User: The target is ClpS, the ATP-dependent Clp protease adapter protein from Nitrosomonadales: MIITMVTKYEDASLLQAERSKIKPPKLYKVLLFNDEFTTMDFVIKVLQTFFSMSHERATHLMLKIHHEGLAICGVYTKDIAETKIEQVSAFAKQHGHPLRCGLEET

The starting nanobody is: EVQLVESGGGLVQAGGSLRLSCAASGSTGIRLLRRWYRQAPGKQRELVASIFDSGKTKYVDSVKGRFTISRDNAENTLYLQMNSLKPEDTAVYYCWDLVEGGINRAYWGQGTQVTVSS

Here is the predicted structure of the unmutated complex.
Amino acid sequence: MIITMVTKYEDASLLQAERSKIKPPKLYKVLLFNDEFTTMDFVIKVLQTFFSMSHERATHLMLKIHHEGLAICGVYTKDIAETKIEQVSAFAKQHGHPLRCGLEET
Amino acid sequence: EVQLVESGGGLVQAGGSLRLSCAASGSTGIRLLRRWYRQAPGKQRELVASIFDSGKTKYVDSVKGRFTISRDNAENTLYLQMNSLKPEDTAVYYCWDLVEGGINRAYWGQGTQVTVSS
């Protein structure tokens, strides 16, 4: 997981040298939680649009959110996780849904 | 920054009872969702009970009827009343809070050990 987040470096030999001196960044879970008003179809759309999920996976995760109260949508560095939260929150507000998301340090 | 501290764990005989507490300190915000989790030796951490800001509660099947989650919002304290304890309930118990803010944030407690002897 952490290694995949750092693989944005373009040169493998350079990455190897820099990794010996660089601490891995902290990772954060993006959470999406249930409410009584946001429709199931909207949750599926959010998961597909902002978390790159297939329809099948998004449906499965939507059901988990409904039954368990929340689910982890993805794990990212802090800046990316906060961007996801901002995008989802704005999208939900624009479409009149009270859908809420949150952040949890791994 | 919120800090969560669990207490009330200990050693108890099967059939006994314990009441766990989770006190929150630091910033004060609305708790959107609060939970108890547990982790037995060699197992993954599992959800035990949830309480929503509405007061609605949910439990995993293995503890239904034996455990009760509750809260005191004025004291920012979460409780887990555990009755009819079984050796299978032996675990480290963690509280977990989702706190409302500019960005909603989840926090973990440090855990309290519950050991149920046969």

Where does it sit?

Model: Every structure and binding outcome here is a computed prediction, not a measurement. Numbering is sequential along each chain, without an antibody scheme.

The nanobody covers the target's strand residues Phe33, Leu70 and Cys101 to Glu104, reaching His67 and Glu68 on one side and Glu82 on the other. Binder CDR3 residues Asn104 and Ala106 pair with the backbone of target Leu103, while CDR1 and CDR2 meet the area around target Phe33, Gly69 and Arg100. This design is the first template.

User: How's binding affected by D53N+I103V+R105K+A106M?

Model: Very negatively, the prediction says. Binder Asp53 loses the charge that pairs with target Arg100, and Ala106, beside target Glu104, becomes much bulkier. The other two mutations shorten CDR3 side chains that meet target Glu82. No reliable pose emerges, so the blame can't be assigned.

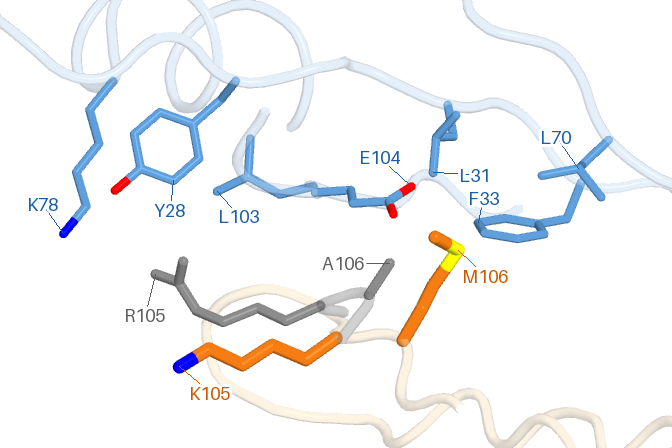
A106M and R105K near target Lys78, Leu103 and Glu104, with old side chains gray, new ones orange and target residues blue. Throughout, dashed lines are the polar contacts of just the one model drawn; the description keeps to bonds found in a majority of the models.

User: Would L32S+F52L+N104D+R105K be considered affinity-maturing?

Model: No, it sharply erodes predicted affinity. Binder Leu32 lies against target Phe33 and Arg100, and Phe52 covers Gly69; both shrink. Asp104 also lacks the amide that lets asparagine donate a hydrogen bond to the backbone of target Cys101. Any of these could matter, but the new placement is too uncertain to tell.

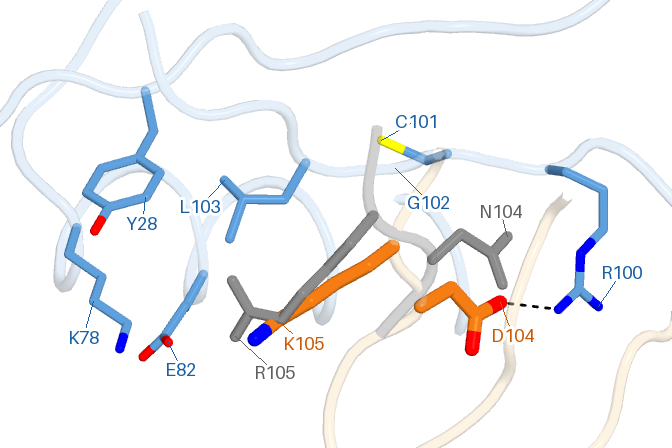
N104D and R105K with target Lys78, Glu82, Cys101 and Leu103.

User: Does L33V+R35P+N104S+R105K make this a weaker binder?

Model: Yes, weaker in the model, with no dependable pose. Binder Arg35 hydrogen-bonds to the backbone of target Glu68 and rests on Leu70; proline can't make that bond and may distort the nanobody. Ser104 may fall short of target Cys101. R105K has only appeared in company, so its own effect is unknown.

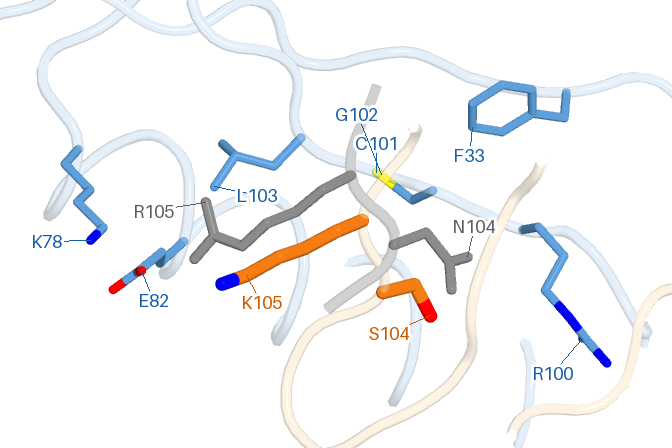
N104S and R105K beside target Glu82, Arg100, Cys101 and Leu103.

User: If you tried L98F+I103E, what outcome would you anticipate?

Model: A predicted decline, so the starting design remains the template. In CDR3, Leu98 touches target Phe33, and Ile103 lies against target Glu82 and Leu103. One mutation adds a ring and the other puts an acid near an acid, but without a trustworthy pose neither can be singled out.

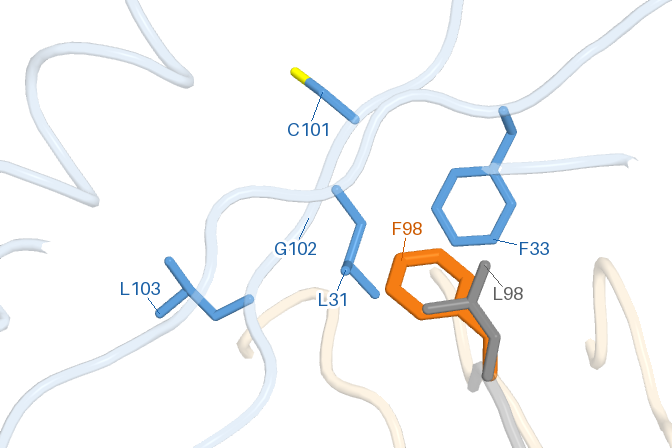
L98F with target Leu31, Phe33 and Gly102.

User: How is the thermodynamic favourability of binding affected by L32M+K58L?

Model: It goes up, as computed, and this becomes the template. In CDR2, Leu58 trades lysine's hydrogen bond to the backbone of target His67 for packing against Glu68. Binder Met32 keeps target Arg100 but loses Phe33, and framework Trp108 loses its contacts with target Glu104. The new packing may outweigh those losses, though this pair alone can't show it.

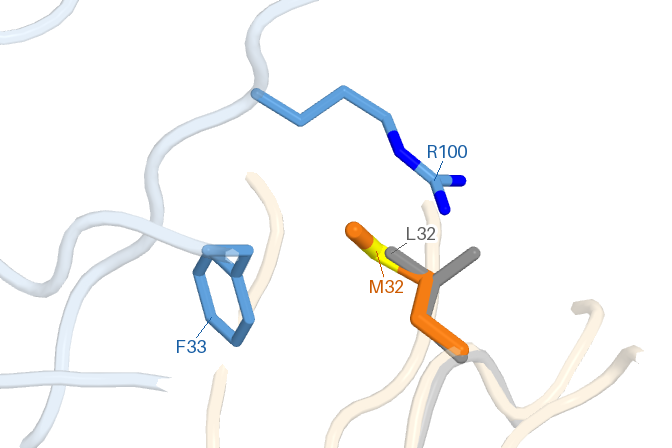
L32M beside target Phe33 and Arg100.

User: What's your best estimate: does L58F+I103M strengthen, weaken or preserve binding?

Model: Preserves it, by this estimate, and the template stays. Binder Met103 keeps target Glu82 and Leu103, adding Ile85, Glu86 and a backbone hydrogen bond to Leu103. Phe58, however, leaves target Glu68 and only grazes His67. A gain and a loss may cancel, or neither may matter much.

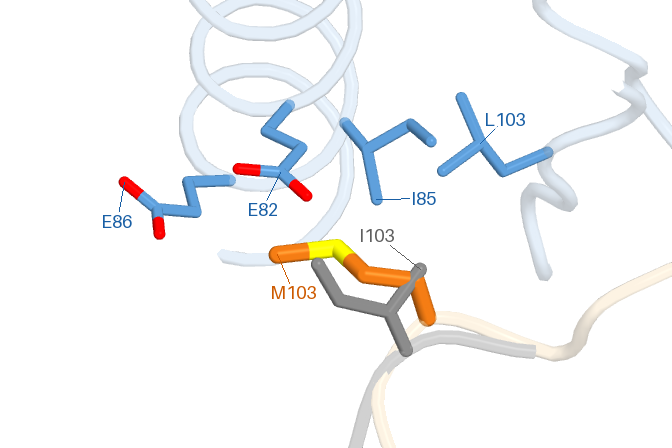
I103M among target Glu82, Ile85, Glu86 and Leu103.

User: How's binding affected by L58K alone?

Model: Negatively, in the prediction. The restored lysine only brushes target His66 and His67, the packing against Glu68 disappears, and binder Phe52 loses target Gly69. This isolates position 58 and suggests that leucine helps seat CDR2, so it stays.

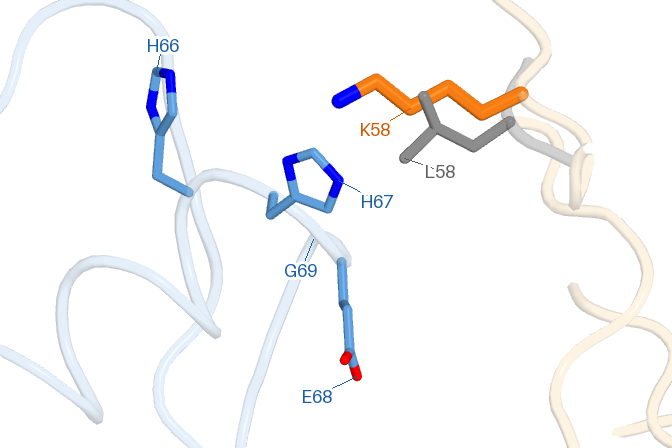
L58K near target His66, His67, Glu68 and Gly69.

User: Would F52D+N104R count as affinity-maturing?

Model: No, it erodes modelled affinity. Binder Asp52 makes no lasting contact where phenylalanine covered target Gly69. Arg104 keeps the backbone pairing with target Leu103 and reaches Phe33 and Arg100, but loses the Cys101 bond and brings two positive charges together. Binder Met32 also loses Arg100. Lost packing and repulsion are both plausible causes.

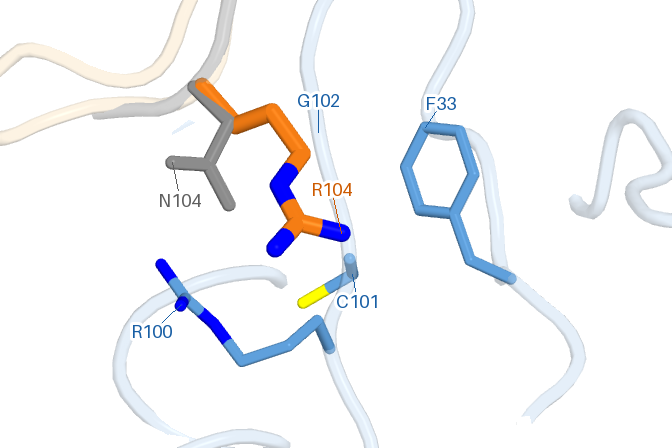
N104R with target Phe33, Arg100 and Cys101.

User: Does L33M make it a weaker binder?

Model: No, a stronger one by prediction, and it becomes the template. In CDR1, Leu33 hardly reaches target Leu70, whereas Met33 settles against target Phe33, Gly69 and Leu70. Its longer, flexible side chain probably fills a nonpolar gap that branched leucine leaves open.

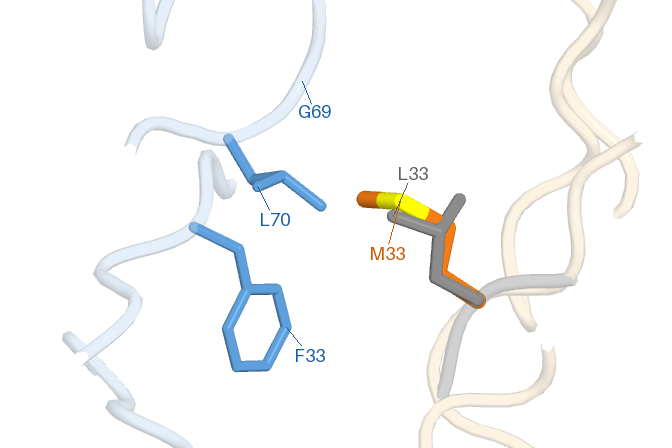
L33M against target Phe33, Gly69 and Leu70.

User: What would you anticipate from D53T+E100D?

Model: A steep predicted decline, with no credible pose. Binder Asp53 and Glu100 each make only glancing contact with target Arg100 in this template. Removing one charge and shortening the other side chain might weaken attraction to it, but such light contacts don't explain so large a drop.

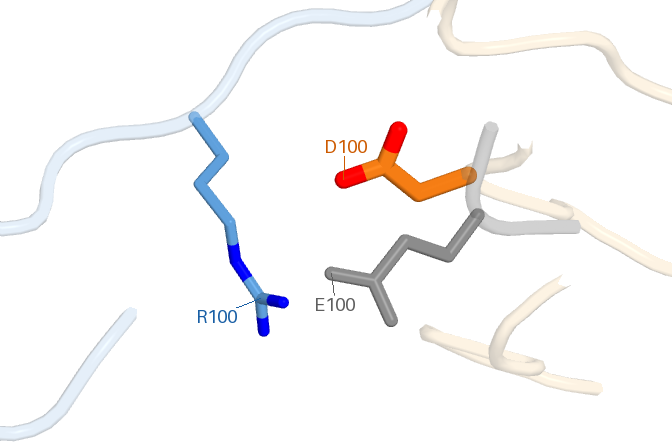
E100D near target Arg100, with the variant laid onto the earlier design's pose.

User: How does F52W+R105W affect the favourability of binding?

Model: It goes far down in the model. Binder Phe52 fits against target Gly69, while Arg105 forms a salt bridge with target Glu82, despite the nearby positive Lys78. The tryptophans remove that bridge and may crowd the interface, though the pose is too uncertain to confirm it.

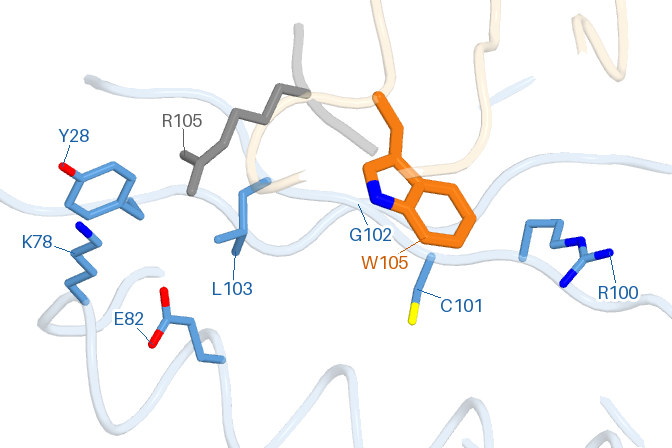
R105W with target Tyr28, Lys78, Glu82 and Leu103.

User: Does G29S+M32L+S54N+L98F strengthen, weaken or preserve binding?

Model: Strengthens, by this estimate, and all four carry into the template. Binder Phe98 spreads across target Leu31, Phe33 and Gly102, where leucine reached only Phe33. Leu32 meets target Phe33 and Arg100, as Met32 does in the outgoing template. Ser29 has no stable contact, Asn54 skims target Glu36, and Arg105 loses its bridge to target Glu82. The ring's broader coverage is a plausible source of the gain, but it isn't isolated, and L98F was also part of an earlier decline.

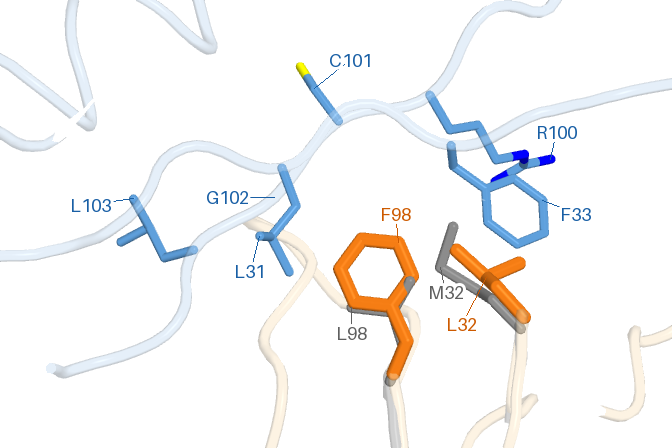
L98F and M32L around target Leu31, Phe33, Arg100 and Gly102.

User: How's binding affected by L58K+I103E?

Model: Negatively, as modelled. Binder Lys58 hydrogen-bonds to the backbone of target His66 and His67 but gives up Glu68. Glu103 trades isoleucine's packing for a salt bridge with target Lys78, close to the like-charged Glu82. Elsewhere, target Phe33 gains binder Trp96 and loses Phe52, and binder Asn104 loses its bond to target Cys101. The new polar contacts apparently don't cover the losses.

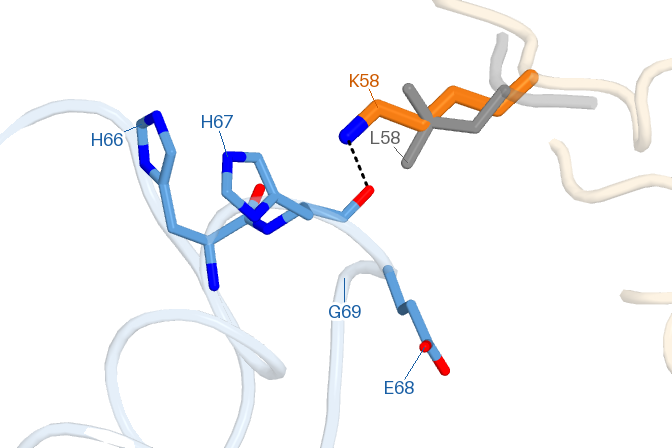
L58K alongside target His66, His67 and Glu68.

User: Would I103E alone be affinity-maturing?

Model: No, predicted affinity stays about flat, and the template keeps Ile103. Attraction to target Lys78 may offset the lost packing and repulsion from Glu82. The same shifts at binder Trp96, Phe52 and Asn104 occur here, which points to L58K as the cause of the previous decline. Even with hydrogen bonds, lysine fares worse there than leucine.

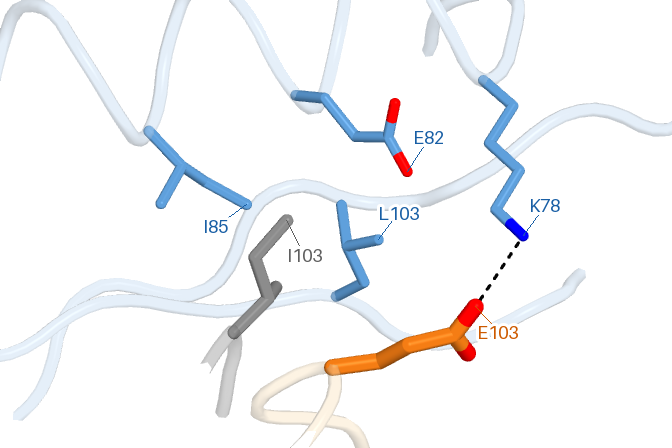
I103E with target Lys78, Glu82, Ile85 and Leu103.

User: Does R35I+L58G+F98L+R105M make it a weaker binder?

Model: Yes, it is predicted to be weaker. Binder Ile35 keeps target Leu70 but loses the Glu68 backbone bond, Gly58 has no steady contact, and Leu98 retains only Phe33. Met105 swaps arginine's current salt bridge, with target Glu105, for packing against Tyr28 and Leu103.

Binder Lys56 gains a bridge to target Glu36 and Trp96 reaches Phe33, but binder Leu32 and Phe52 lose Phe33, and binder Met33 loses Leu70. Thinner packing in the centre probably outweighs the gains.

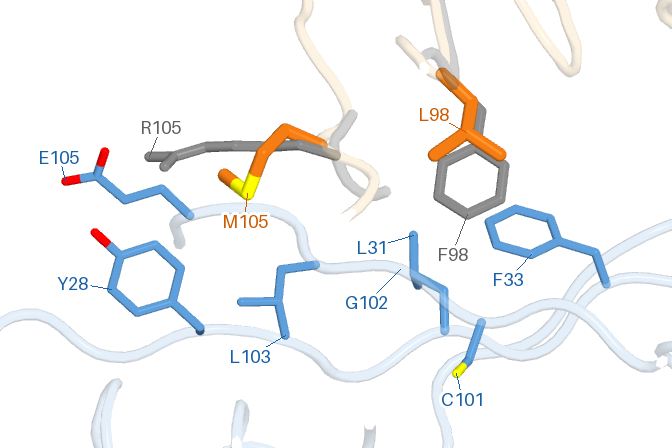
F98L and R105M with target Tyr28, Leu31, Phe33, Leu103 and Glu105.

User: What outcome would you anticipate for M33Q+F52L+N104M+A106V?

Model: A large computed decline, without a convincing pose. Binder Gln33 brings polarity to the patch at target Phe33, Gly69 and Leu70, and Leu52 removes a ring from it. Met104 can't make asparagine's side-chain hydrogen bond to target Cys101, while Val106 adds bulk beside target Glu104. Their shares can't be separated.

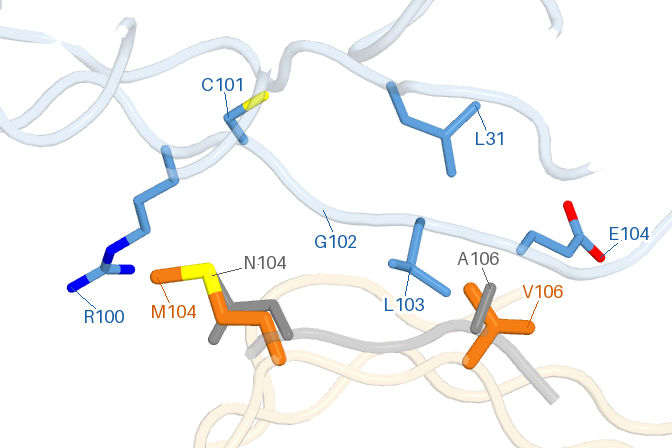
N104M and A106V along target Cys101, Gly102, Leu103 and Glu104.

User: How is the favourability of binding affected by A106H?

Model: It drops steeply in the prediction, so the template stays. Binder Ala106 pairs with the backbone of target Leu103 and tucks against Glu104. No reliable pose shows what histidine does, but it probably lacks room. That fits the declines of the designs carrying methionine or valine here, and this time the position is isolated.

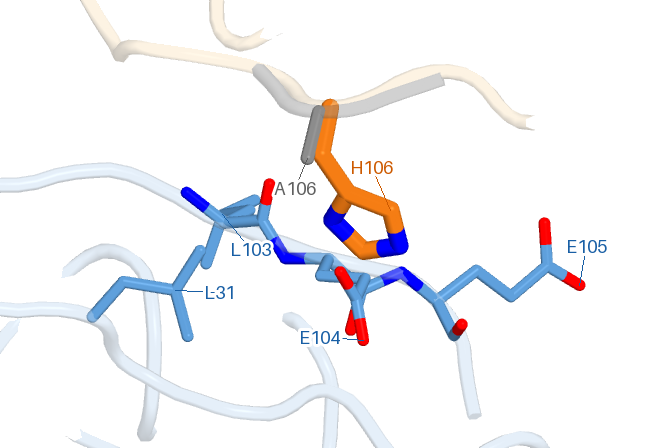
A106H near target Leu31, Leu103 and Glu104, with the variant laid onto the earlier design's pose.

User: Which design comes out best overall?

Model: The one carrying G29S+L33M+S54N+K58L+L98F: EVQLVESGGGLVQAGGSLRLSCAASGSTSIRLMRRWYRQAPGKQRELVASIFDNGKTLYVDSVKGRFTISRDNAENTLYLQMNSLKPEDTAVYYCWDFVEGGINRAYWGQGTQVTVSS

Its predicted binding is far better than the starting design's, though the modelled interface is only moderately certain.

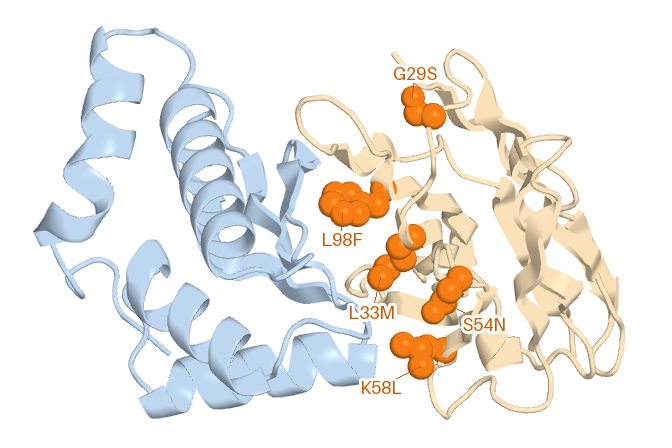
The whole final complex, with the target pale blue, the binder pale orange and side chains that differ from the start as orange spheres.

User: So what does this target want from a binder?

Model: The predictions favor nonpolar coverage of target Leu31, Phe33, Gly69 and Leu70, next to backbone pairing with Leu103. On the binder, single mutations support flexible methionine at 33, leucine over lysine at 58 against target Glu68, and small alanine at 106.

Evidence from combined mutations favors phenylalanine at 52 and 98, Arg35 for the backbone of target Glu68, and Asn104 for that of Cys101. Arg105 supplies a salt bridge, though its partner varies. Trp96 touches target Leu31, Leu70 and Glu104, and Trp108 touches Glu104, but neither is varied. Binder position 103 looks tolerant, and 32 appears to accept leucine or methionine.

The predictions argue against bulk at 106, against trading packing for hydrogen bonds at 58 and, less firmly, against polar replacements over the nonpolar patch or changing Asp53 and Glu100 together near target Arg100.